# Fitting a nanobody to a Sphingomonas toxin

The surface covered by the nanobody lay across several strands of a Sphingomonas toxin, with helices and loops at its margins. The toxin sequence used may represent just one domain.

Target sequence: MRQLTILPDARDDLRAIEHYSIQEFGVAVADEYMNRIERALDRLLDYPESGPLYPGIRPPVRYLSVGSHHLFYDFDGQRITVARILHQATVPDDWL

Starting nanobody: EVQLVESGGGLVQAGGSLRLSCVASGITRSLVIAAWYRQPPGNERDWVATILGERINYADSVKGRFTVSRDNAKNTLYLQMNSLEPEDTATYYCWDFTRNIWGQGTLVTVSS

The two are predicted to dock like this:
């Protein structure tokens, strides 16, 4: 059975996304957005190699796009490790 | 503003060792996805190693001689370089993927 680990920095990213979303759009919109992220994580358990390879790092790292964010993760055959969840404007455009 | 500062470079004889440090100035754990690169004189920047969370990948040319480690309490990434060869002569750079920032580099010179 596959396992999902969210590293501390990615957990901090989730908290920051939630806080920002509540401040800017209110609780209902923020909750829906956070649910979208959760559903994307659930899909990775079923399809861990579904994220495209981001070539801007070597070896290339997988990512999944959810709303305005990219979820950067690694899969070692058993464990999905989410390292960061970054706003798409943060990632260099030239490599996407 | 976050900055990366490499240190620990210098002149060393072939077969020797050096330990490089990359310190991230700031409050974040910005080195969760990070890499070491090197630029030999007159050449392009070459990949050395990448850390992604707990996984570390090395270029074939340095496997078994170089080791990356991280000290989260100090926001520091290390490169332990053993069995150095003249071909390892380069300016070594730390790169933070999250912010797409590079340090200024630290020069390593390996003499015969």
């Amino acid at each position: 059975m596959r396992q999902l680990t969210i590293l501390p920095d990615a957990r901090d990213d989730l908290r920051a996304i939630e806080h920002y979303s509540i401040q800017e759009f209110g609780v209902a919109v923020a909750d829906e957005y956070m649910n979208r992220i959760e559903r994307a994580l659930d899909r990775l358990l079923d399809y861990p190699e579904s994220g495209p390879l981001y070539p801007g790092i070597r070896p290339p790292v997988r990512y999944l796009s959810v709303g305005s964010h990219h979820l950067f993760y690694d899969f070692d055959g058993q464990r999905i490790t989410v390292a960061r969840i970054l706003h798409q404007a943060t990632v260099p455009d030239d490599w996407l | 503003e976050v900055q990366l500062v490499e240190s620990g470079g210098g002149l060393v004889q072939a077969g020797g060792s050096l330990r490089l440090s990359c310190v991230a100035s700031g409050i974040t754990r910005s080195l969760v996805i990070a890499a070491w690169y090197r630029q030999p004189p007159g050449n392009e920047r070459d990949w050395v190693a990448t850390i992604l969370g707990e996984r570390i990948n090395y270029a074939d040319s340095v496997k078994g001689r170089f080791t990356v480690s991280r000290d989260n309490a100090k926001n520091t990434l290390y490169l332990q370089m053993n069995s150095l060869e003249p071909e390892d002569t380069a300016t070594y750079y730390c790169w933070d993927f999250t912010r797409n920032i590079w340090g200024q580099g630290t020069l390593v010179t390996v003499s015969s």

On the target, the strands carried F72, Y73, D74, A83, R84 and L86. Helical D9, D12 and D13 added negative charge, while loops supplied Y54, I57, R58, P59, V61 and P92.

Every structure here, and every gain, loss or tie, was computed rather than measured. Each design was built on the running best, initially the starting nanobody, which could not be placed reliably on the target. Changes always refer to the binder, numbered sequentially rather than by an antibody scheme.

## Design 1: W95Y

W95Y put a smaller, phenolic ring in CDR3, where the binder's tryptophan had no established partner. Binding to the target was examined, and the predicted result was a loss relative to the running best. The placement stayed uncertain, leaving no contacts to explain it.

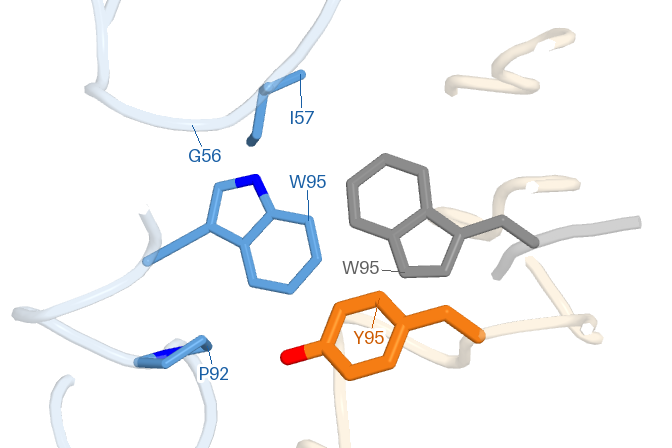
W95Y is shown with the old side chain gray, the new one orange, and target G56, I57, P92 and W95 blue. In every panel, a dashed line is a polar contact in that particular model; a bond that most other predictions lack is treated as absent in the text.

## Design 2: I33G and L52E

I33G removed a CDR1 side chain and L52E made a CDR2 residue acidic; neither original had known contacts. For binding, the pair was predicted to be detrimental. No dependable pose emerged. Losing hydrophobic surface may have mattered, but the two effects could not be separated.

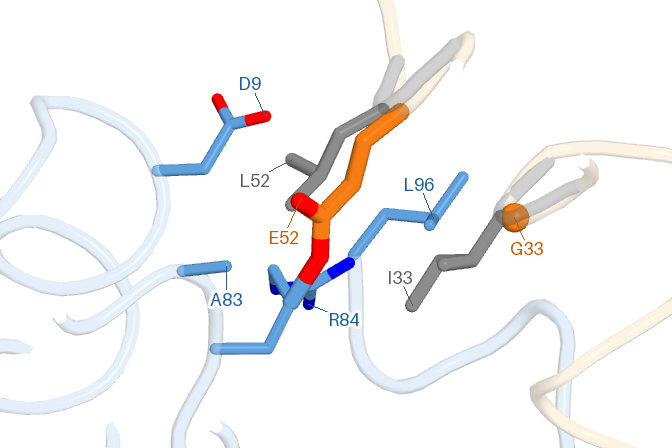
I33G and L52E are shown with target D9, A83, R84 and L96, the old binder laid onto the new pose.

## Design 3: G53D

G53D added a carboxylate at a CDR2 glycine with no assigned contacts. The predicted outcome was a loss of affinity. The complex remained ill-defined, so the cause was unclear.

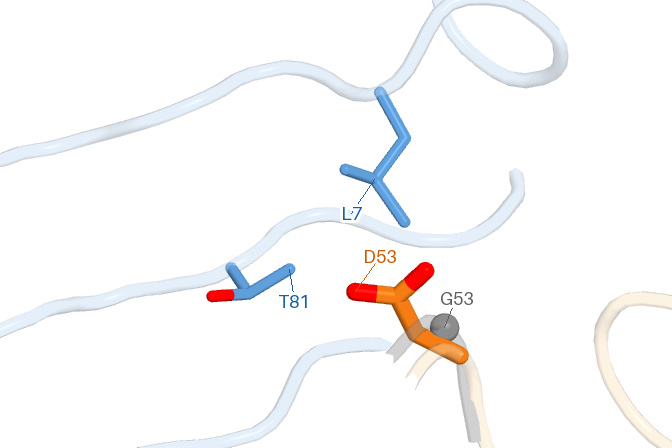
G53D is shown with target L7 and T81.

## Design 4: W95F

W95F exchanged the binder's still unplaced CDR3 tryptophan for phenylalanine. In the model, this presumably made the binder inferior to the running best. Again no pose was trustworthy, although both smaller rings falling short suggested a preference for the indole.

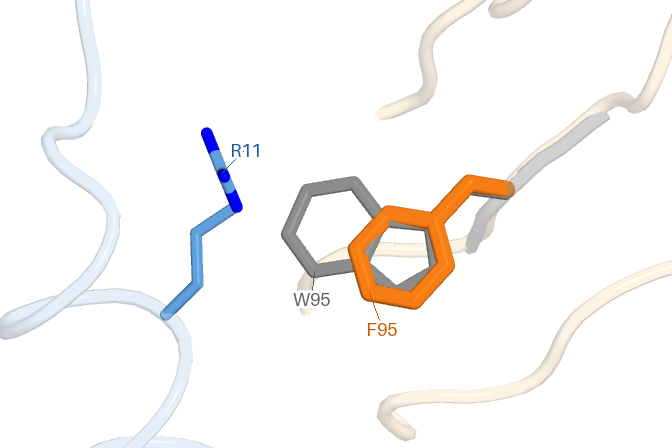
W95F is shown with target R11, the old binder laid onto the new pose.

## Design 5: V32T

V32T swapped a methyl for a hydroxyl on a CDR1 valine without defined partners. The computed result for binding was a gain, and this design became the running best.

A credible pose appeared, with T32 hydrogen-bonded to target D9 and resting against A83 and R84. Threonine probably suited the spot because it retained valine's shape while offering the carboxylate a donor.

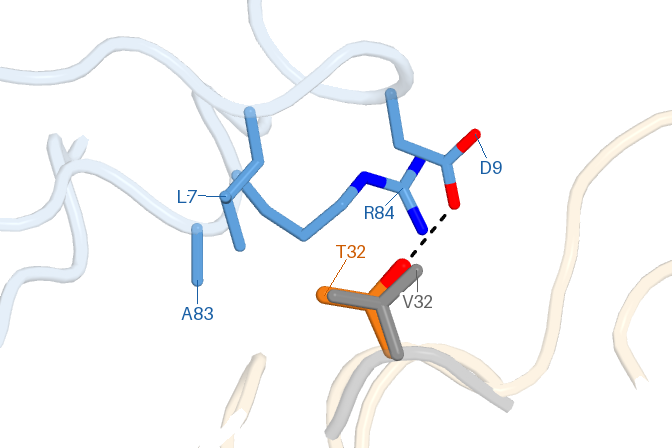
V32T is shown with target L7, D9, A83 and R84.

## Design 6: T98P

T98P replaced a CDR3 threonine that hydrogen-bonded to target R84 and touched L86. The change was predicted to be roughly neutral for binding and was not kept. Proline held the L86 contact without the hydrogen bond, so that bond was either dispensable or offset by something else, perhaps a stiffer loop.

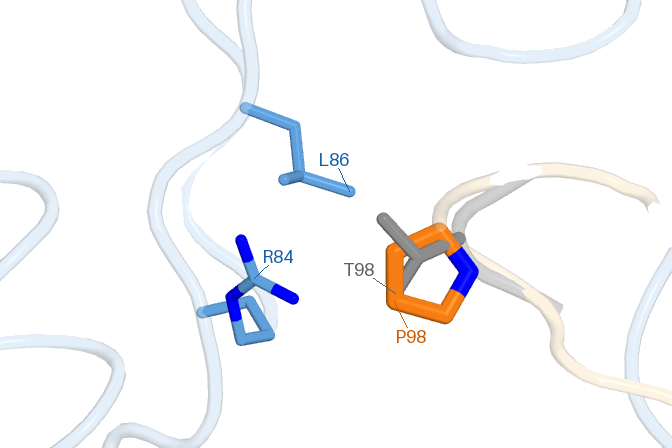
T98P is shown with target R84 and L86.

## Design 7: T98S

T98S trimmed the methyl from the same threonine beside target R84 and L86. The prediction was a gain of affinity, and the change was carried forward.

Serine preserved both interactions. Binder T32 added close contact with target D9, while binder L52 left target D74. Together with the proline result, this suggested that threonine's branch contributed little, though the contacts did not clearly explain the gain.

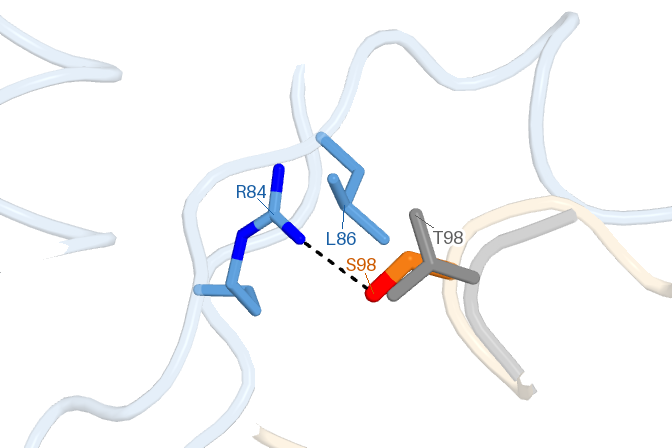
T98S is shown with target R84 and L86.

## Design 8: N100F

N100F enlarged a CDR3 asparagine that lay against target P92. In terms of predicted binding, it left the binder inferior to the running best.

The ring reached target L86, T90, V91, P92 and W95. However, binder S30 lost its backbone hydrogen bond to D9, and binder T32 and I33 lost A83 and R84, respectively. The extra bulk seemed to buy local contact at the expense of CDR1's fit.

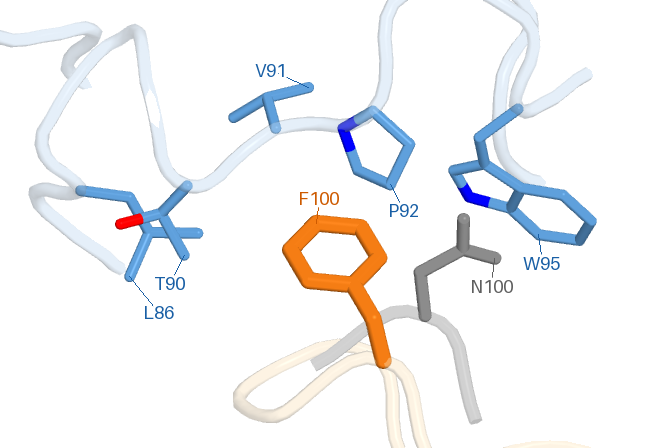
N100F is shown with target L86, T90, V91, P92 and W95.

## Design 9: T32V

T32V restored valine where the CDR1 threonine hydrogen-bonded to target D9 and touched A83 and R84. When binding was modelled, the result was a loss relative to the running best.

Valine still met D9 and R84 but could not donate the bond. The A83 contact went too, as did binder S30's backbone bond to D9. Because the two side chains are similar in size, the reversal pointed to the hydroxyl as the useful feature.

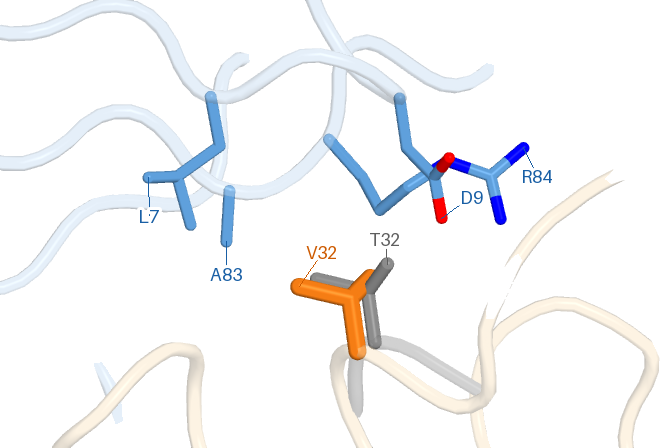
T32V is shown with target L7, D9, A83 and R84.

## Design 10: T50Y

T50Y introduced a large ring at a CDR2 threonine that touched target I57 and hydrogen-bonded to the R58 backbone. For predicted binding, it was severely detrimental. The binder no longer had a reliable placement. A short hydroxyl side chain could approach the loop's backbone closely, whereas tyrosine probably crowded it.

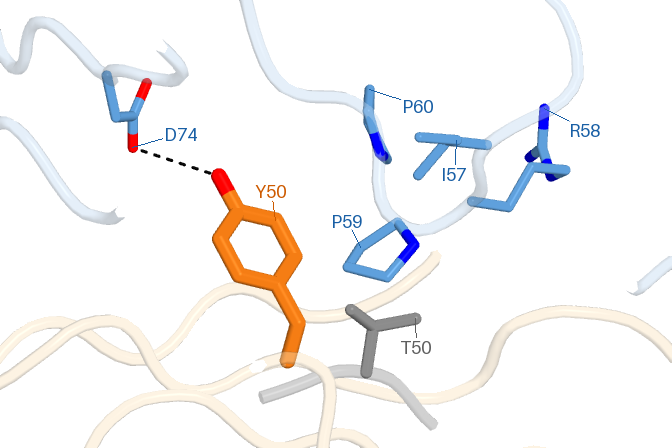
T50Y is shown with target I57, R58, P59, P60 and D74.

## Design 11: N57S and R99S

N57S shortened a CDR2 residue touching target P59, and R99S removed a CDR3 positive charge close to target R84. The computed outcome was a gain of affinity, and both changes were retained.

S57 still touched P59, S99 had no persistent partner, and binder F97 gained contact with target L86. Relief of repulsion between the arginines was a plausible cause, but neither change was tested alone.

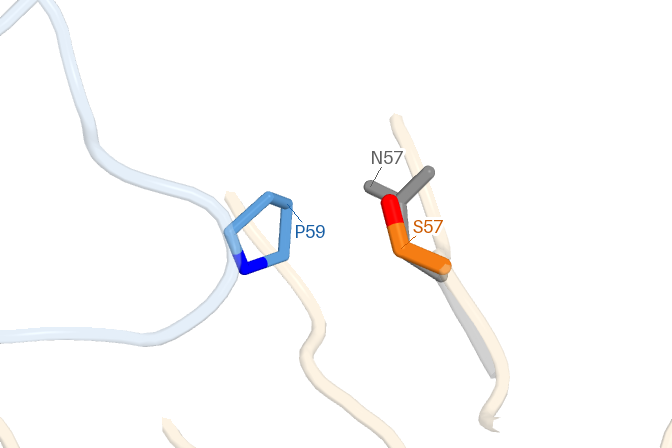
N57S is shown with target P59.

## Design 12: F97W

F97W enlarged the CDR3 ring nestled among target Y54, I57, F72 and L86. This presumably made the binder far inferior to the running best in modelled binding.

Tryptophan kept those neighbors and added a hydrogen bond to Y54. Yet binder I33 traded target R84 for I57, binder L52 gained A83, and binder S98 lost L86. The indole was probably too large to fit without disturbing its surroundings.

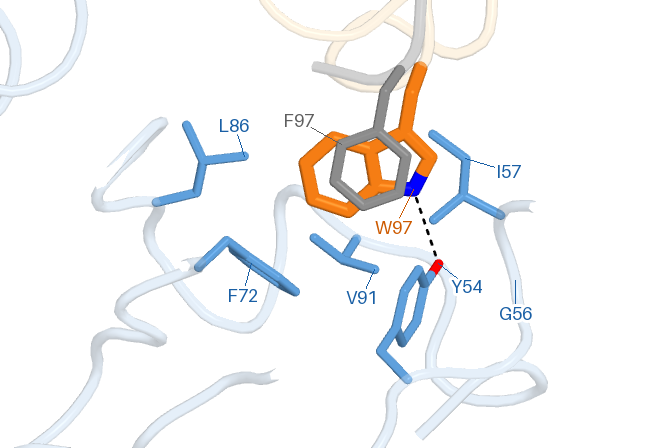
F97W is shown with target Y54, G56, I57, F72, L86 and V91.

## Design 13: S30T

S30T added a methyl to a CDR1 serine hydrogen-bonded to target D9. The predicted result for binding was approximate parity, and serine stayed.

Threonine bonded to D9 through both side chain and backbone. Binder R29 gained contact with D9, a hydrogen bond to the target's D12 backbone and a salt bridge with D13. These additions brought no clear benefit, and either small hydroxyl residue appeared adequate.

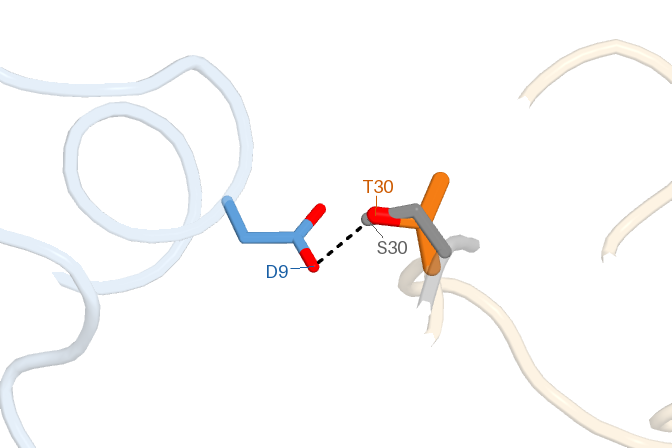
S30T is shown with target D9.

## Design 14: I33K

I33K placed a positive charge where the CDR1 isoleucine leaned on target A83 and R84. It was computed to be highly detrimental to binding. The pose became uncertain, possibly because lysine both spoiled a close nonpolar fit and brought like charge toward R84.

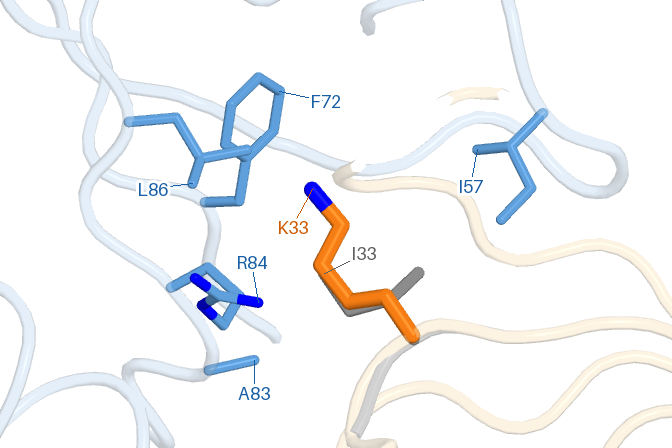
I33K is shown with target I57, F72, A83, R84 and L86, the variant laid onto the earlier design's pose.

## Design 15: L52F

L52F made an aromatic residue of the CDR2 leucine touching target V61 and D74. The predicted outcome was a gain of affinity, giving a new running best.

Phenylalanine kept those partners and extended to F72, Y73 and A83. Binder R29 formed a salt bridge with target D13, while binder T50 lost contact with I57. The flat ring likely covered strand surface that leucine had left open.

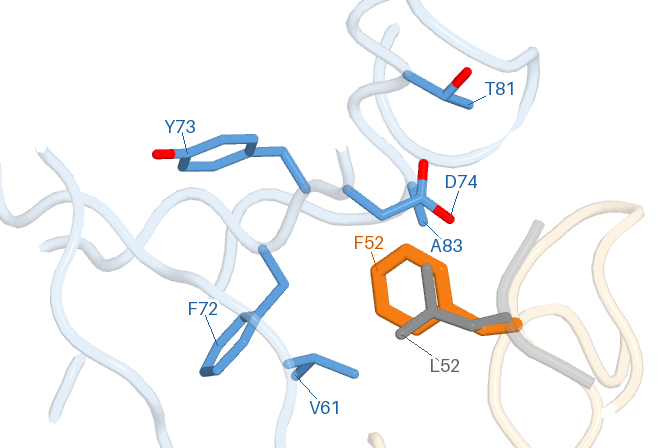
L52F is shown with target V61, F72, Y73, D74, T81 and A83.

## Design 16: I33L

I33L moved the branch point of the CDR1 side chain lying against target A83 and R84. By prediction, it made the binder far inferior to the running best.

Leucine touched target I57 instead, and the salt bridge from binder R29 to D13 disappeared. Since lysine had also fared badly, the position seemed to require isoleucine's particular shape as well as nonpolar character.

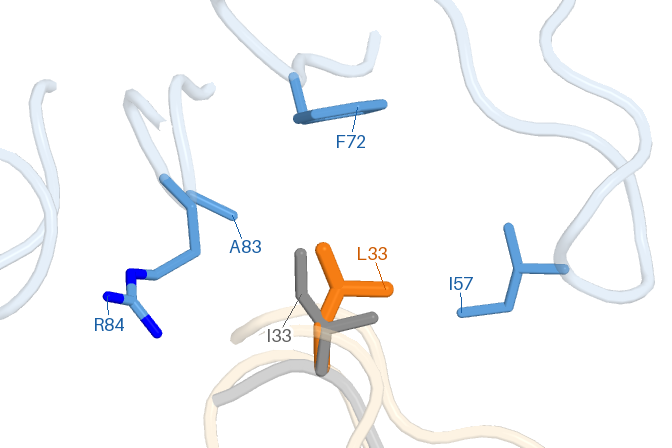
I33L is shown with target I57, F72, A83 and R84.

## Design 17: F97I

F97I removed the CDR3 ring that by then contacted target Y54, I57, F72, L86 and P92. The computed result for binding was a large loss relative to the running best.

Isoleucine reached only F72 and L86. Binder I33 and T50 gained F72 and I57, respectively, but binder R29 lost D12 and binder S98 lost its bond to R84. Isoleucine apparently underfilled a space that tryptophan had overfilled.

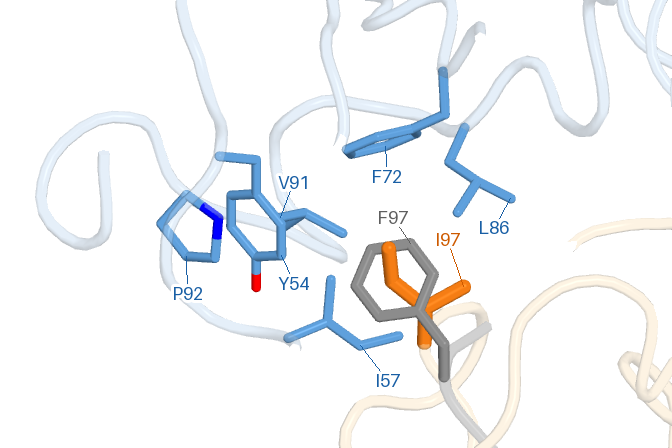
F97I is shown with target Y54, I57, F72, L86, V91 and P92.

## What the target favored

The best overall was design 15, carrying V32T, L52F, N57S, T98S and R99S. It had a confidently modelled interface and was predicted to bind far better than the starting nanobody.

Final sequence: EVQLVESGGGLVQAGGSLRLSCVASGITRSLTIAAWYRQPPGNERDWVATIFGERISYADSVKGRFTVSRDNAKNTLYLQMNSLEPEDTATYYCWDFSSNIWGQGTLVTVSS

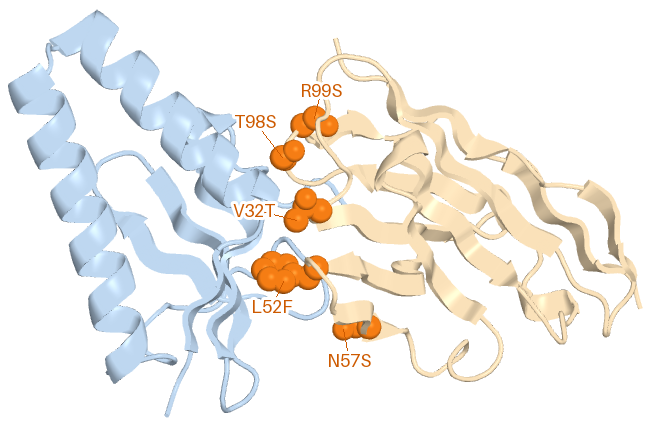
The final complex is shown with the target pale blue, the binder pale orange, and side chains that differ from the start as orange spheres.

The predictions favored a nonpolar center of closely matched shapes: binder F97 among target Y54, I57, F72, L86 and P92, binder F52 over the strands, and binder I33 against A83 and R84. Binder W95, beside target I57, was preferred to smaller rings.

Around this center they favored small hydroxyl side chains: threonine at binder position 32 and serine or threonine at 30 for target D9, threonine at 50 for the R58 backbone, and serine at 98 beside R84. Serines at 57 and 99 were supported only as a pair. Binder R29 and R55 paired with target D13 and D74, and framework W47 met target R58 and P59, though none of these was varied.

The predictions argued against bulky rings at binder positions 50 and 100, against resizing F97 or reshaping I33, and, more tentatively, against adding positive charge near target R84. Extra contacts were no guide to improvement when they came at the cost of the neighboring fit.